# Nanobody designs against a Paenibacillus nuclear transport factor 2 family protein

Target, a nuclear transport factor 2 family protein from Paenibacillus: MVDVQLFLRRYNEVWNEPDAERRRRRIAELWTEEGAHYMETNAFVGHVAIEDRIRSTYERYVGTGEYIFEIDSSFNYHHDAVRLRWFMVPQSGGNVVAAGTVFILLDQYGRIQTDYQFSDAI

Starting nanobody, numbered sequentially along the chain: EVQLVESGGGQVETGGSLRLSCQASGSLSDLSRVAWFRQRPGKEREFVATIFIAYGSTTYGSSVKGRFTISRDNAKSTVYLQMNSLKPEDTAVYYCYAREGLGHSWGQGTQVTVSS

Modelled complex:
Amino acid sequence: MVDVQLFLRRYNEVWNEPDAERRRRRIAELWTEEGAHYMETNAFVGHVAIEDRIRSTYERYVGTGEYIFEIDSSFNYHHDAVRLRWFMVPQSGGNVVAAGTVFILLDQYGRIQTDYQFSDAI
Amino acid sequence: EVQLVESGGGQVETGGSLRLSCQASGSLSDLSRVAWFRQRPGKEREFVATIFIAYGSTTYGSSVKGRFTISRDNAKSTVYLQMNSLKPEDTAVYYCYAREGLGHSWGQGTQVTVSS
Repeated sequence: MVDVQLFLRRYNEVWNEPDAERRRRRIAELWTEEGAHYMETNAFVGHVAIEDRIRSTYERYVGTGEYIFEIDSSFNYHHDAVRLRWFMVPQSGGNVVAAGTVFILLDQYGRIQTDYQFSDAI
Repeated sequence: EVQLVESGGGQVETGGSLRLSCQASGSLSDLSRVAWFRQRPGKEREFVATIFIAYGSTTYGSSVKGRFTISRDNAKSTVYLQMNSLKPEDTAVYYCYAREGLGHSWGQGTQVTVSS
């Protein structure tokens, strides 16, 4: 049985994780070994590429103390696919500065085979 | 628009404890995140603690980690801040903050004063 709530918690946490070793471990738990993370113009395949992507995003936005990533309380899940909304918000509180959608395809063990990240207008 | 009402502030001695409450006007399940911020005298408002409602994840500011605990009671639509081992530097107005979709709300604040 896939524990979707635990999956979503770990997914949200990994984008805000300051410790490199914990981040690498979480990525290995979240994505399959050949898992693919797709953005509009980029693809990141495998744990190393995905870790580099998440680390650089963390350093650019969260590690500076400026922002935090969150996911919406509502999500959709059926047939091993998750659709969720994400937000980038100031750590100081205030208006959302970026938002989007992630579409996630899970394997039978609840690990990400493919996820597609979209930016949305706000 | 969610309305937030804080309560539980007051005076306490150094080393003491207080529990703050933030009651939301609707279901907590409509919110993505509830947080506590504080504003110390002469300082900018600063982050204290966050709970991500759907998943229960929590994070804390470095100055309060290990001493403060954020929690919730879904049936009462309430989020709590348990503050233990209080210090004079914890004296501040504490604000509840909630995120819903693209929007957010702040409570009016509740004063906490820690005497030496």

All structures and effects on binding described here were predicted by computation, not measured.

## CDR1 and its neighboring loops

The first design combined Ser32→Tyr in the nanobody's CDR1 with Phe52→Lys and Ala54→Leu in CDR2. It ranked far worse than the starting sequence, which remained the template. Ser32 had hydrogen-bonded to target Glu70 and rested against Asp72, Phe52 had lain against target Asn12 and Glu70, and Ala54 had only grazed the surface. The new design could not be placed confidently on the target, so its contacts offered no explanation.

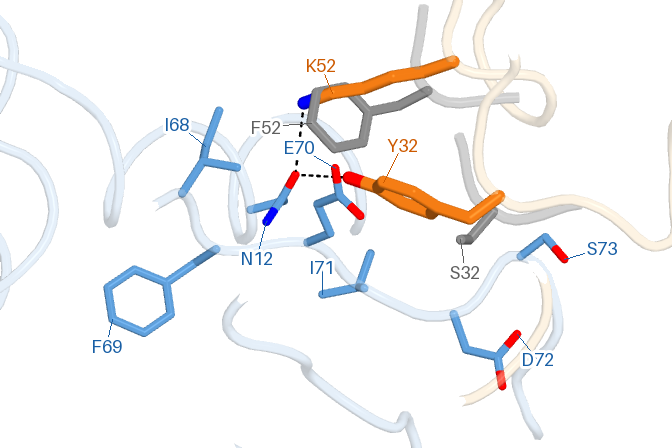
Ser32→Tyr and Phe52→Lys near target Asn12 and Glu70 to Ser73, with old side chains gray, new ones orange and target residues blue. The close-ups each come from a single predicted structure, whose polar contacts are dashed; the text counts only contacts that most of the models share.

Asp30→Ser and Leu31→Asn in CDR1, with Gly101→Asn in CDR3, ranked far worse than the template and gave no reliable pose. The original residues were peripheral, the first two brushing target Ser73 and the glycine brushing Phe87 and Val96. They may have mattered more for loop shape than for contact.

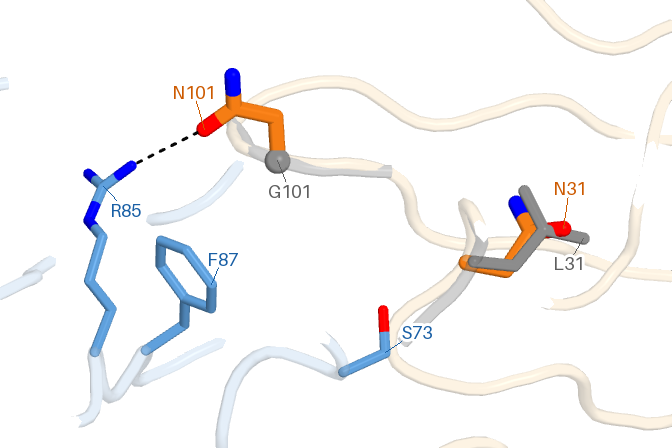
Gly101→Asn and Leu31→Asn with target Ser73, Arg85 and Phe87.

Pairing Phe52→Lys in CDR2 with His104→Phe in CDR3 produced a far worse ranking. His104 had lain along the target loop at Gly94 and Asn95. One replacement exchanged a ring for a charged chain and the other made a ring nonpolar, but without a dependable model neither could be singled out.

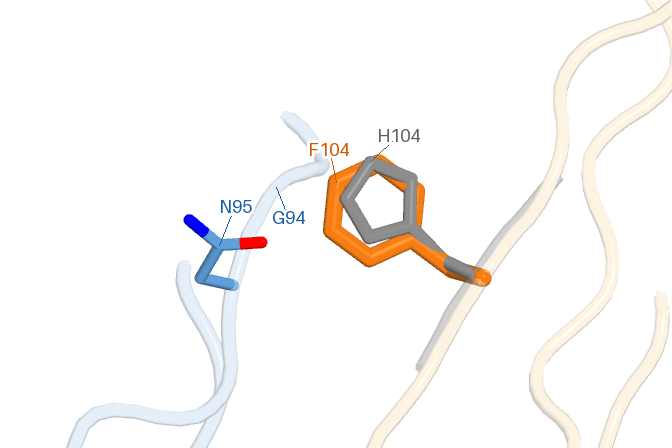
His104→Phe, overlaid on the template's pose, beside target Gly94 and Asn95.

The next design carried Ser32→His, Tyr55→Pro, Arg99→Glu and Leu102→Pro, spanning all three loops. It ranked far worse, with its position unresolved. In the template, Tyr55 leaned on target Leu8, Arg9 and Ile71, Arg99 formed a salt bridge with target Glu70, and Leu102 covered Phe87 and Val96. Reversing the charge beside Glu70 could have caused repulsion, and the prolines could have distorted their loops.

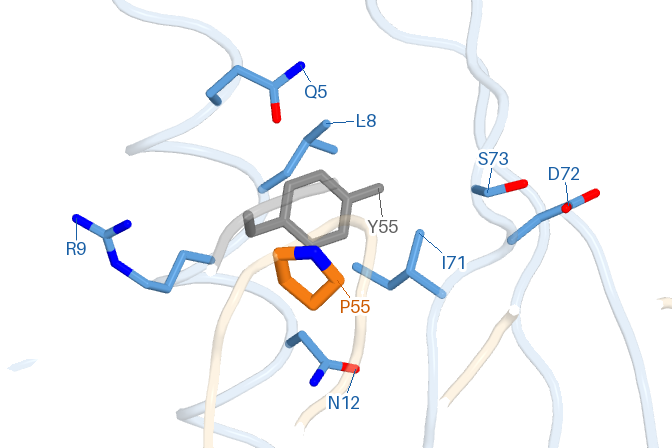
Tyr55→Pro near target Gln5, Leu8, Arg9, Asn12 and Ile71.

With Ser32→Asn in CDR1 and Leu102→Val in CDR3, the design ranked better and became the template. Asn32 kept serine's contacts with target Glu70 and Asp72, and added hydrogen bonds to the side chain and backbone of Ser73. The shorter Val102 hardly reached target Phe87 and Val96. The amide's extra bonds were the likelier source of the gain, although the replacements were not tested separately.

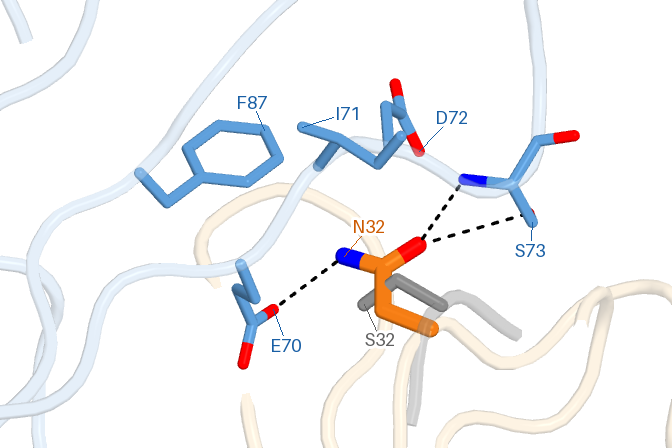
Ser32→Asn beside target Glu70 to Ser73 and Phe87.

Leu31→Gly, Asn32→Asp and Gly101→Met together ranked far worse than the new template, and no trustworthy complex emerged. Positions 31 and 101 had made only glancing contacts. Aspartate, however, lacks asparagine's donor group and would bring a negative charge close to target Glu70 and Asp72, a plausible cost.

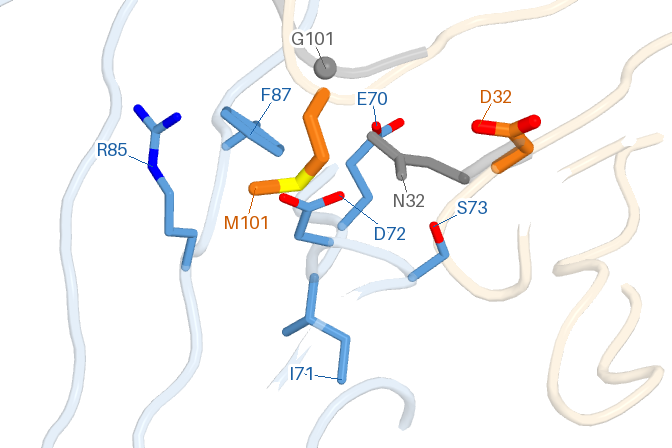
Asn32→Asp and Gly101→Met, overlaid on the template's pose, near target Glu70 to Ser73, Arg85 and Phe87.

A design with Asn32→Arg in CDR1 and Ser57→Gln in CDR2 ranked far worse. Both original residues had made hydrogen bonds, Asn32 to target Glu70 and Ser73, and Ser57 to target Glu13. Arginine suited the acidic neighborhood in charge, but either longer side chain may have fitted poorly. The pose was too uncertain to tell.

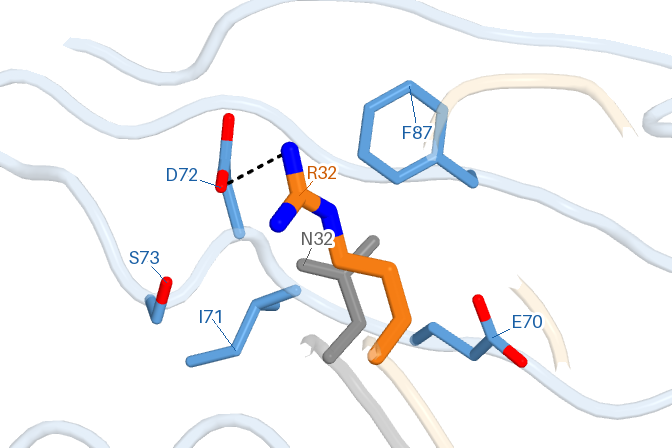
Asn32→Arg beside target Glu70 to Ser73 and Phe87.

## The target's Glu70 strand and Ser73 loop

Phe52→Lys and Ala54→Leu in CDR2, joined by Val102→Leu in CDR3, ranked far better, and all three passed into the template. Lys52 traded the ring's contacts for a hydrogen bond to the backbone of target Ile71. Leu54 reached target Ser73 and Phe75, while the restored Leu102 covered Phe87, Val96 and Ile122. This added nonpolar contact probably outweighed small losses, including Asn32's bond to the Ser73 side chain. The sequence differed from the first design only in having Asn32 instead of tyrosine, so asparagine was much preferred in this setting.

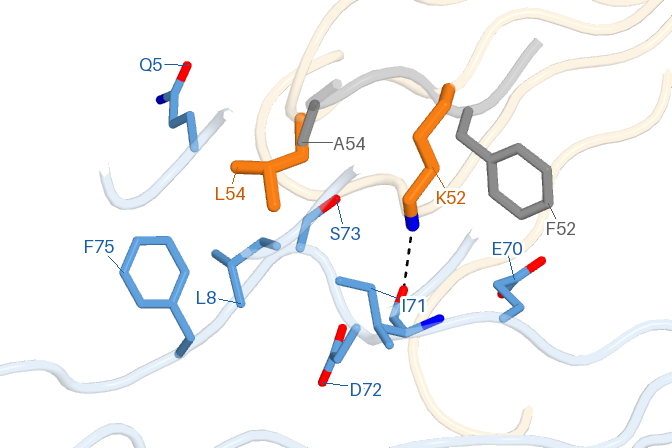
Phe52→Lys and Ala54→Leu near target Leu8, Glu70 to Ser73 and Phe75.

Arg33→Val in CDR1 with His104→Phe in CDR3 ranked worse, and the template stood. Val33 still touched target Glu70 but could not form arginine's salt bridge, and neighboring Asn32 lost its hold on Glu70 and Asp72. Phe104 lay against target Gly94 and Asn95 much as histidine had. New hydrogen bonds from the nanobody's Tyr97 and Arg99 to the Gly94 backbone apparently did not make up for the losses in CDR1.

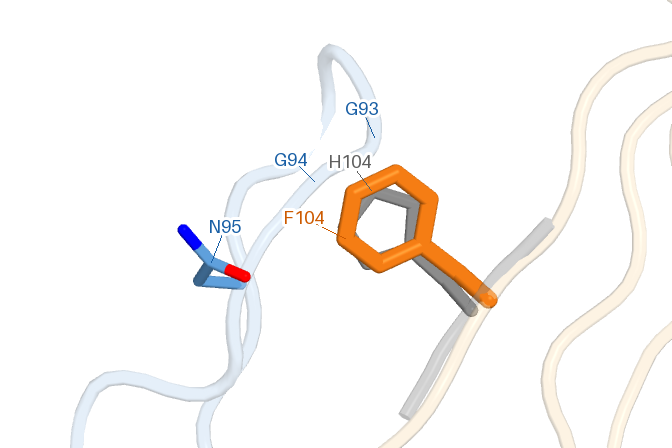
His104→Phe beside target Gly93, Gly94 and Asn95.

The following design repeated Arg33→Val and His104→Phe and added Asn32→Tyr and Leu54→Thr. It ranked better and took over as the template. Tyr32 gave up asparagine's hydrogen bonds but spread across target Glu70 to Ser73 and reached Phe87. Thr54 kept contact with Ser73 and Phe75, hydrogen-bonded to the target backbone from Ile71 to Ser73, and bonded to Gln5 through its own backbone. The nanobody's Lys52 now formed the salt bridge with Glu70, which Arg99 relinquished, and Ser29 gained a backbone hydrogen bond to Ser73.

Val33 and Phe104 made the same contacts as in the preceding design, and the improvement over it belonged jointly to Tyr32 and Thr54. Tyrosine had fared badly in the first design, so its value evidently depended on accompanying replacements, perhaps the room left by smaller residues at 33 and 54.

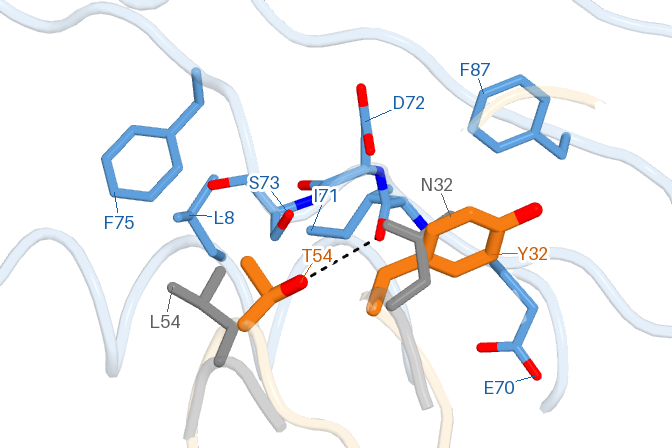
Asn32→Tyr and Leu54→Thr near target Glu70 to Ser73, Phe75 and Phe87.

## CDR3 and the target surface from Phe87 to Val96

Asp30→Ser in CDR1 and Phe104→Pro in CDR3 left the design ranked far worse, without a credible pose. Asp30 had only skimmed target Ser73, whereas Phe104 had rested on Gly94 and Asn95. Proline would remove that flat ring and constrain the backbone, though the serine's part remained unknown.

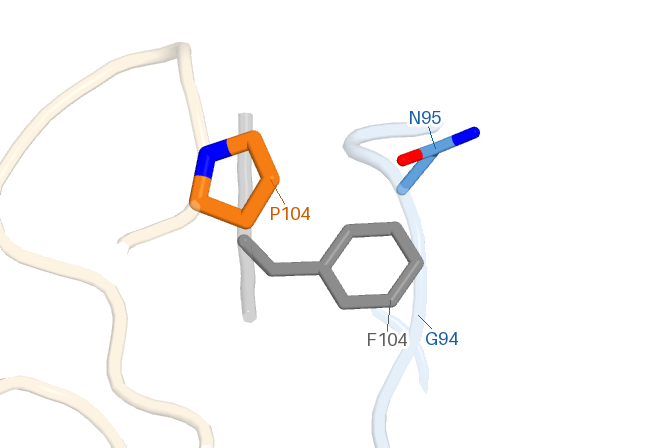
Phe104→Pro beside target Gly94 and Asn95.

The combination of Val33→Thr, Tyr97→Ile and Leu102→Ala ranked far worse. In the template, Val33 met target Glu70, the Tyr97 ring lay over Gly93, and Leu102 covered Phe87 and Val96. The new contacts could not be established, but shrinking two CDR3 side chains probably left those surfaces less well covered.

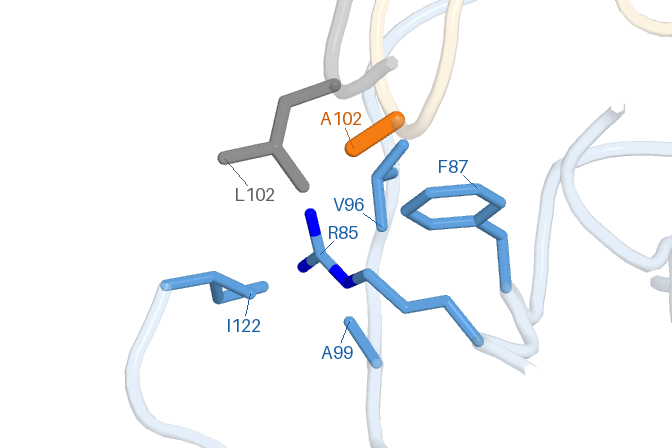
Leu102→Ala, overlaid on the template's pose, near target Phe87, Val96 and Ile122.

For Tyr32→Leu in CDR1 with Ser57→Arg in CDR2, the ranking was far worse and the placement unreliable. Leucine was unlikely to span the target from Ser73 to Phe87 as tyrosine had. Ser57 by now sat against target Arg9, so an arginine there may also have met charge repulsion.

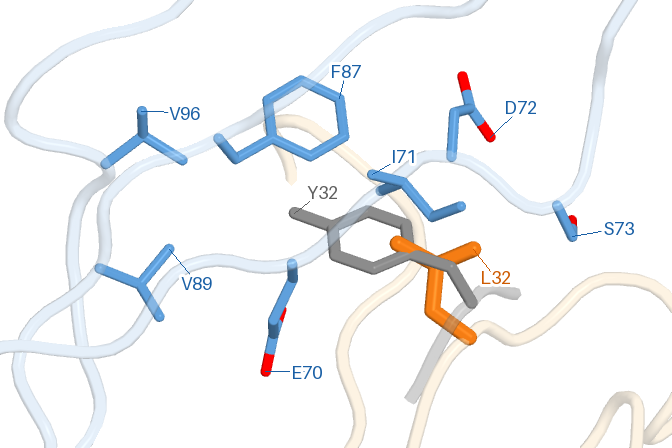
Tyr32→Leu near target Glu70 to Ser73, Phe87 and Val89.

Leu31→Arg in CDR1 came with Tyr97→Trp, Arg99→Gln and Leu102→Gln in CDR3. This design ranked far worse and yielded no convincing complex. Leu31 had bonded to target Ser73 through its backbone, Tyr97 had covered Gly93, and Arg99 had touched Val89 and bonded to the Gly94 backbone. Putting a polar glutamine against target Phe87 and Val96 was one possible penalty among several.

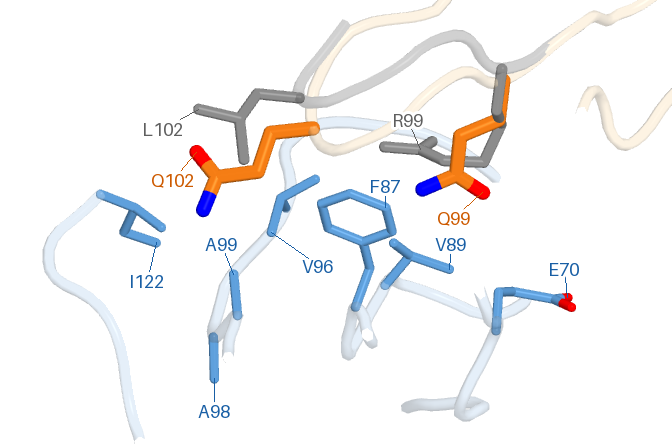
Leu102→Gln and Arg99→Gln, overlaid on the template's pose, near target Glu70, Phe87, Val89 and Val96.

Tyr55→Asp in CDR2 plus Leu102→Val in CDR3 ranked far worse, with no settled pose. Tyr55 had lain along the target helix at Gln5, Leu8, Arg9 and Asn12, hydrogen-bonding to the last. A short, charged aspartate could hardly cover that surface. Val102 had appeared in an earlier improvement, which made position 55 the stronger suspect, though the surroundings had since changed.

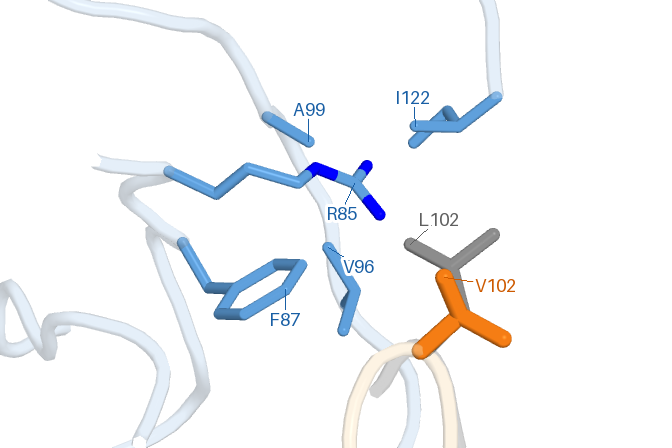
Leu102→Val, overlaid on the template's pose, near target Phe87, Val96 and Ile122.

When Ser29→Arg in CDR1 accompanied Phe104→Trp in CDR3, the design ranked far worse. Ser29 had reached target Ser73 through its backbone, and Phe104 had fitted against Gly94 and Asn95. Either bulkier residue might have disturbed its loop, but the model was too uncertain to show this.

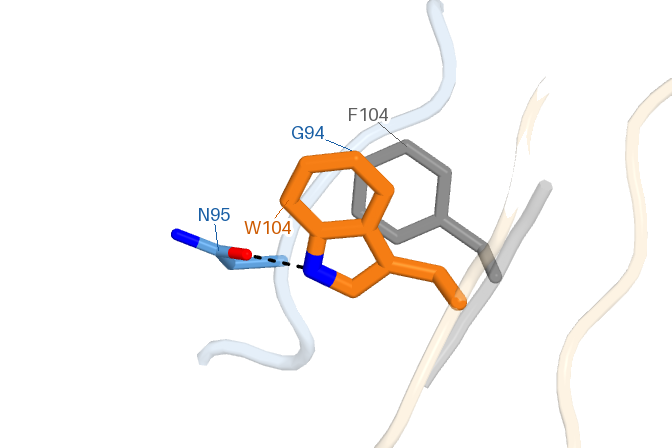
Phe104→Trp beside target Gly94 and Asn95.

Ser57→Asn in CDR2 with Phe104→Pro in CDR3 ranked far worse and could not be positioned with confidence. The replacements altered the contacts with target Arg9 and with Gly94 and Asn95, respectively. Pro104 had now fared poorly with two different partners, suggesting, without isolating it, that proline was unsuitable here.

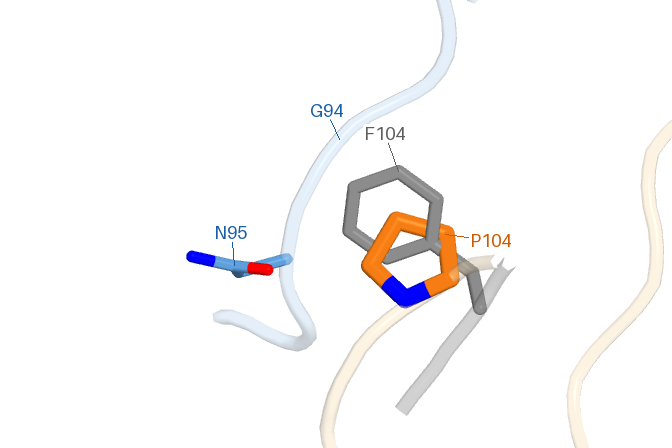
Phe104→Pro with target Gly94 and Asn95.

## The nanobody's tyrosines at 32 and 55

Tyr32→Ser in CDR1 together with Tyr55→Phe in CDR2 ranked far worse. Of tyrosine's broad footprint, Ser32 retained only target Asp72. Phe55 stayed against the target helix but, lacking a hydroxyl, lost the hydrogen bond to Asn12. The nanobody's Lys52 shifted from Glu70 to Asn12, and Arg99 resumed its salt bridge with Glu70. These rearrangements apparently could not offset the lost ring and hydroxyl.

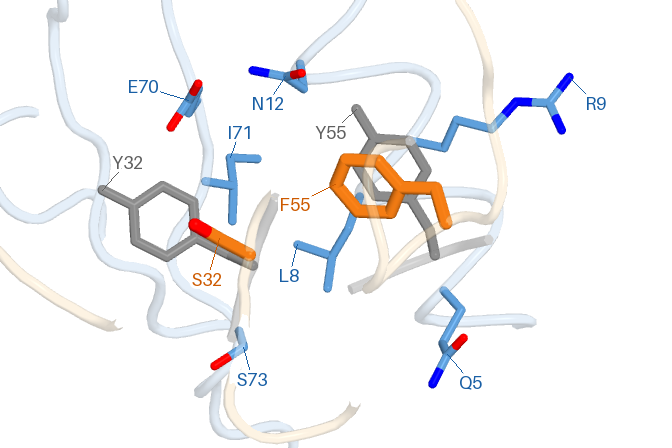
Tyr55→Phe and Tyr32→Ser near target Leu8, Arg9, Asn12, Glu70 and Ser73.

Asp30→Ser, Tyr32→Ser and Tyr55→Ser gave a far worse ranking and no dependable pose. Asp30 had had little contact with the target, but the two rings had covered its Glu70 strand and the helix around Leu8. Serines probably left too little surface to hold the nanobody in place.

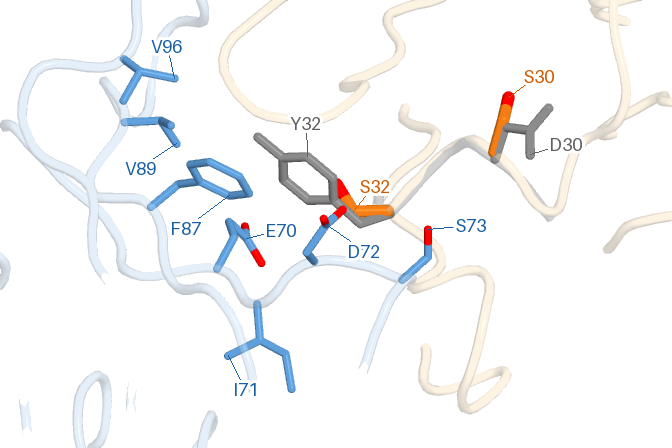
Tyr32→Ser and Asp30→Ser, overlaid on the template's pose, near target Glu70 to Ser73 and Phe87.

## The complex as a whole

The best design was the template carrying Ser32→Tyr, Arg33→Val, Phe52→Lys, Ala54→Thr and His104→Phe relative to the start. It ranked far better than the starting nanobody, and its interface was predicted with confidence.

Final sequence: EVQLVESGGGQVETGGSLRLSCQASGSLSDLYVVAWFRQRPGKEREFVATIKITYGSTTYGSSVKGRFTISRDNAKSTVYLQMNSLKPEDTAVYYCYAREGLGFSWGQGTQVTVSS

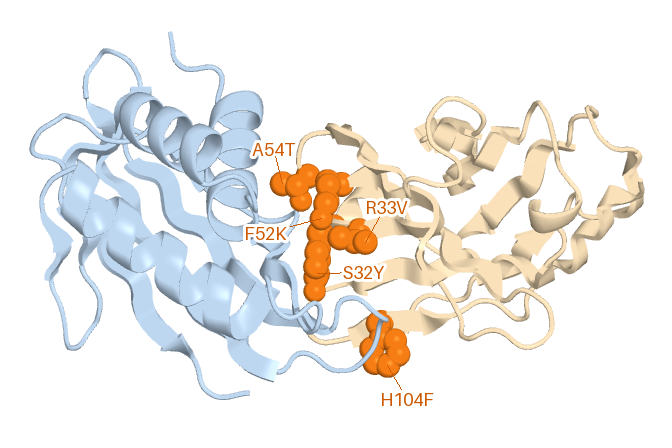
The final complex, with the target pale blue, the nanobody pale orange and side chains that differ from the start as orange spheres.

Along target Glu70 to Phe75, the predictions favored a broad ring, a positive charge and hydrogen bonds to the exposed backbone. The nanobody supplied these through Tyr32, Lys52 and Thr54, with Val33 alongside. They worked as a set, since Tyr32, Lys52 and Val33 each also appeared in designs that ranked worse.

Against the target helix from Gln5 to Asn12, the models preferred Tyr55, offering both a ring and a hydroxyl, with a small serine at 57. In CDR3 they favored leucine at 102 over target Phe87 and Val96, Arg99 by Val89 and Gly94, and rings at 97 and 104 against the loop from Gly93 to Asn95. Phenylalanine at 104 showed no clear advantage over histidine.

The predictions argued against acidic residues facing Glu70 and Asp72, prolines in the contact loops, smaller substitutes for Tyr32 and Tyr55 in this final arrangement, and a polar or very small residue at 102. Because every design changed several positions, these cautions are inferences from combinations.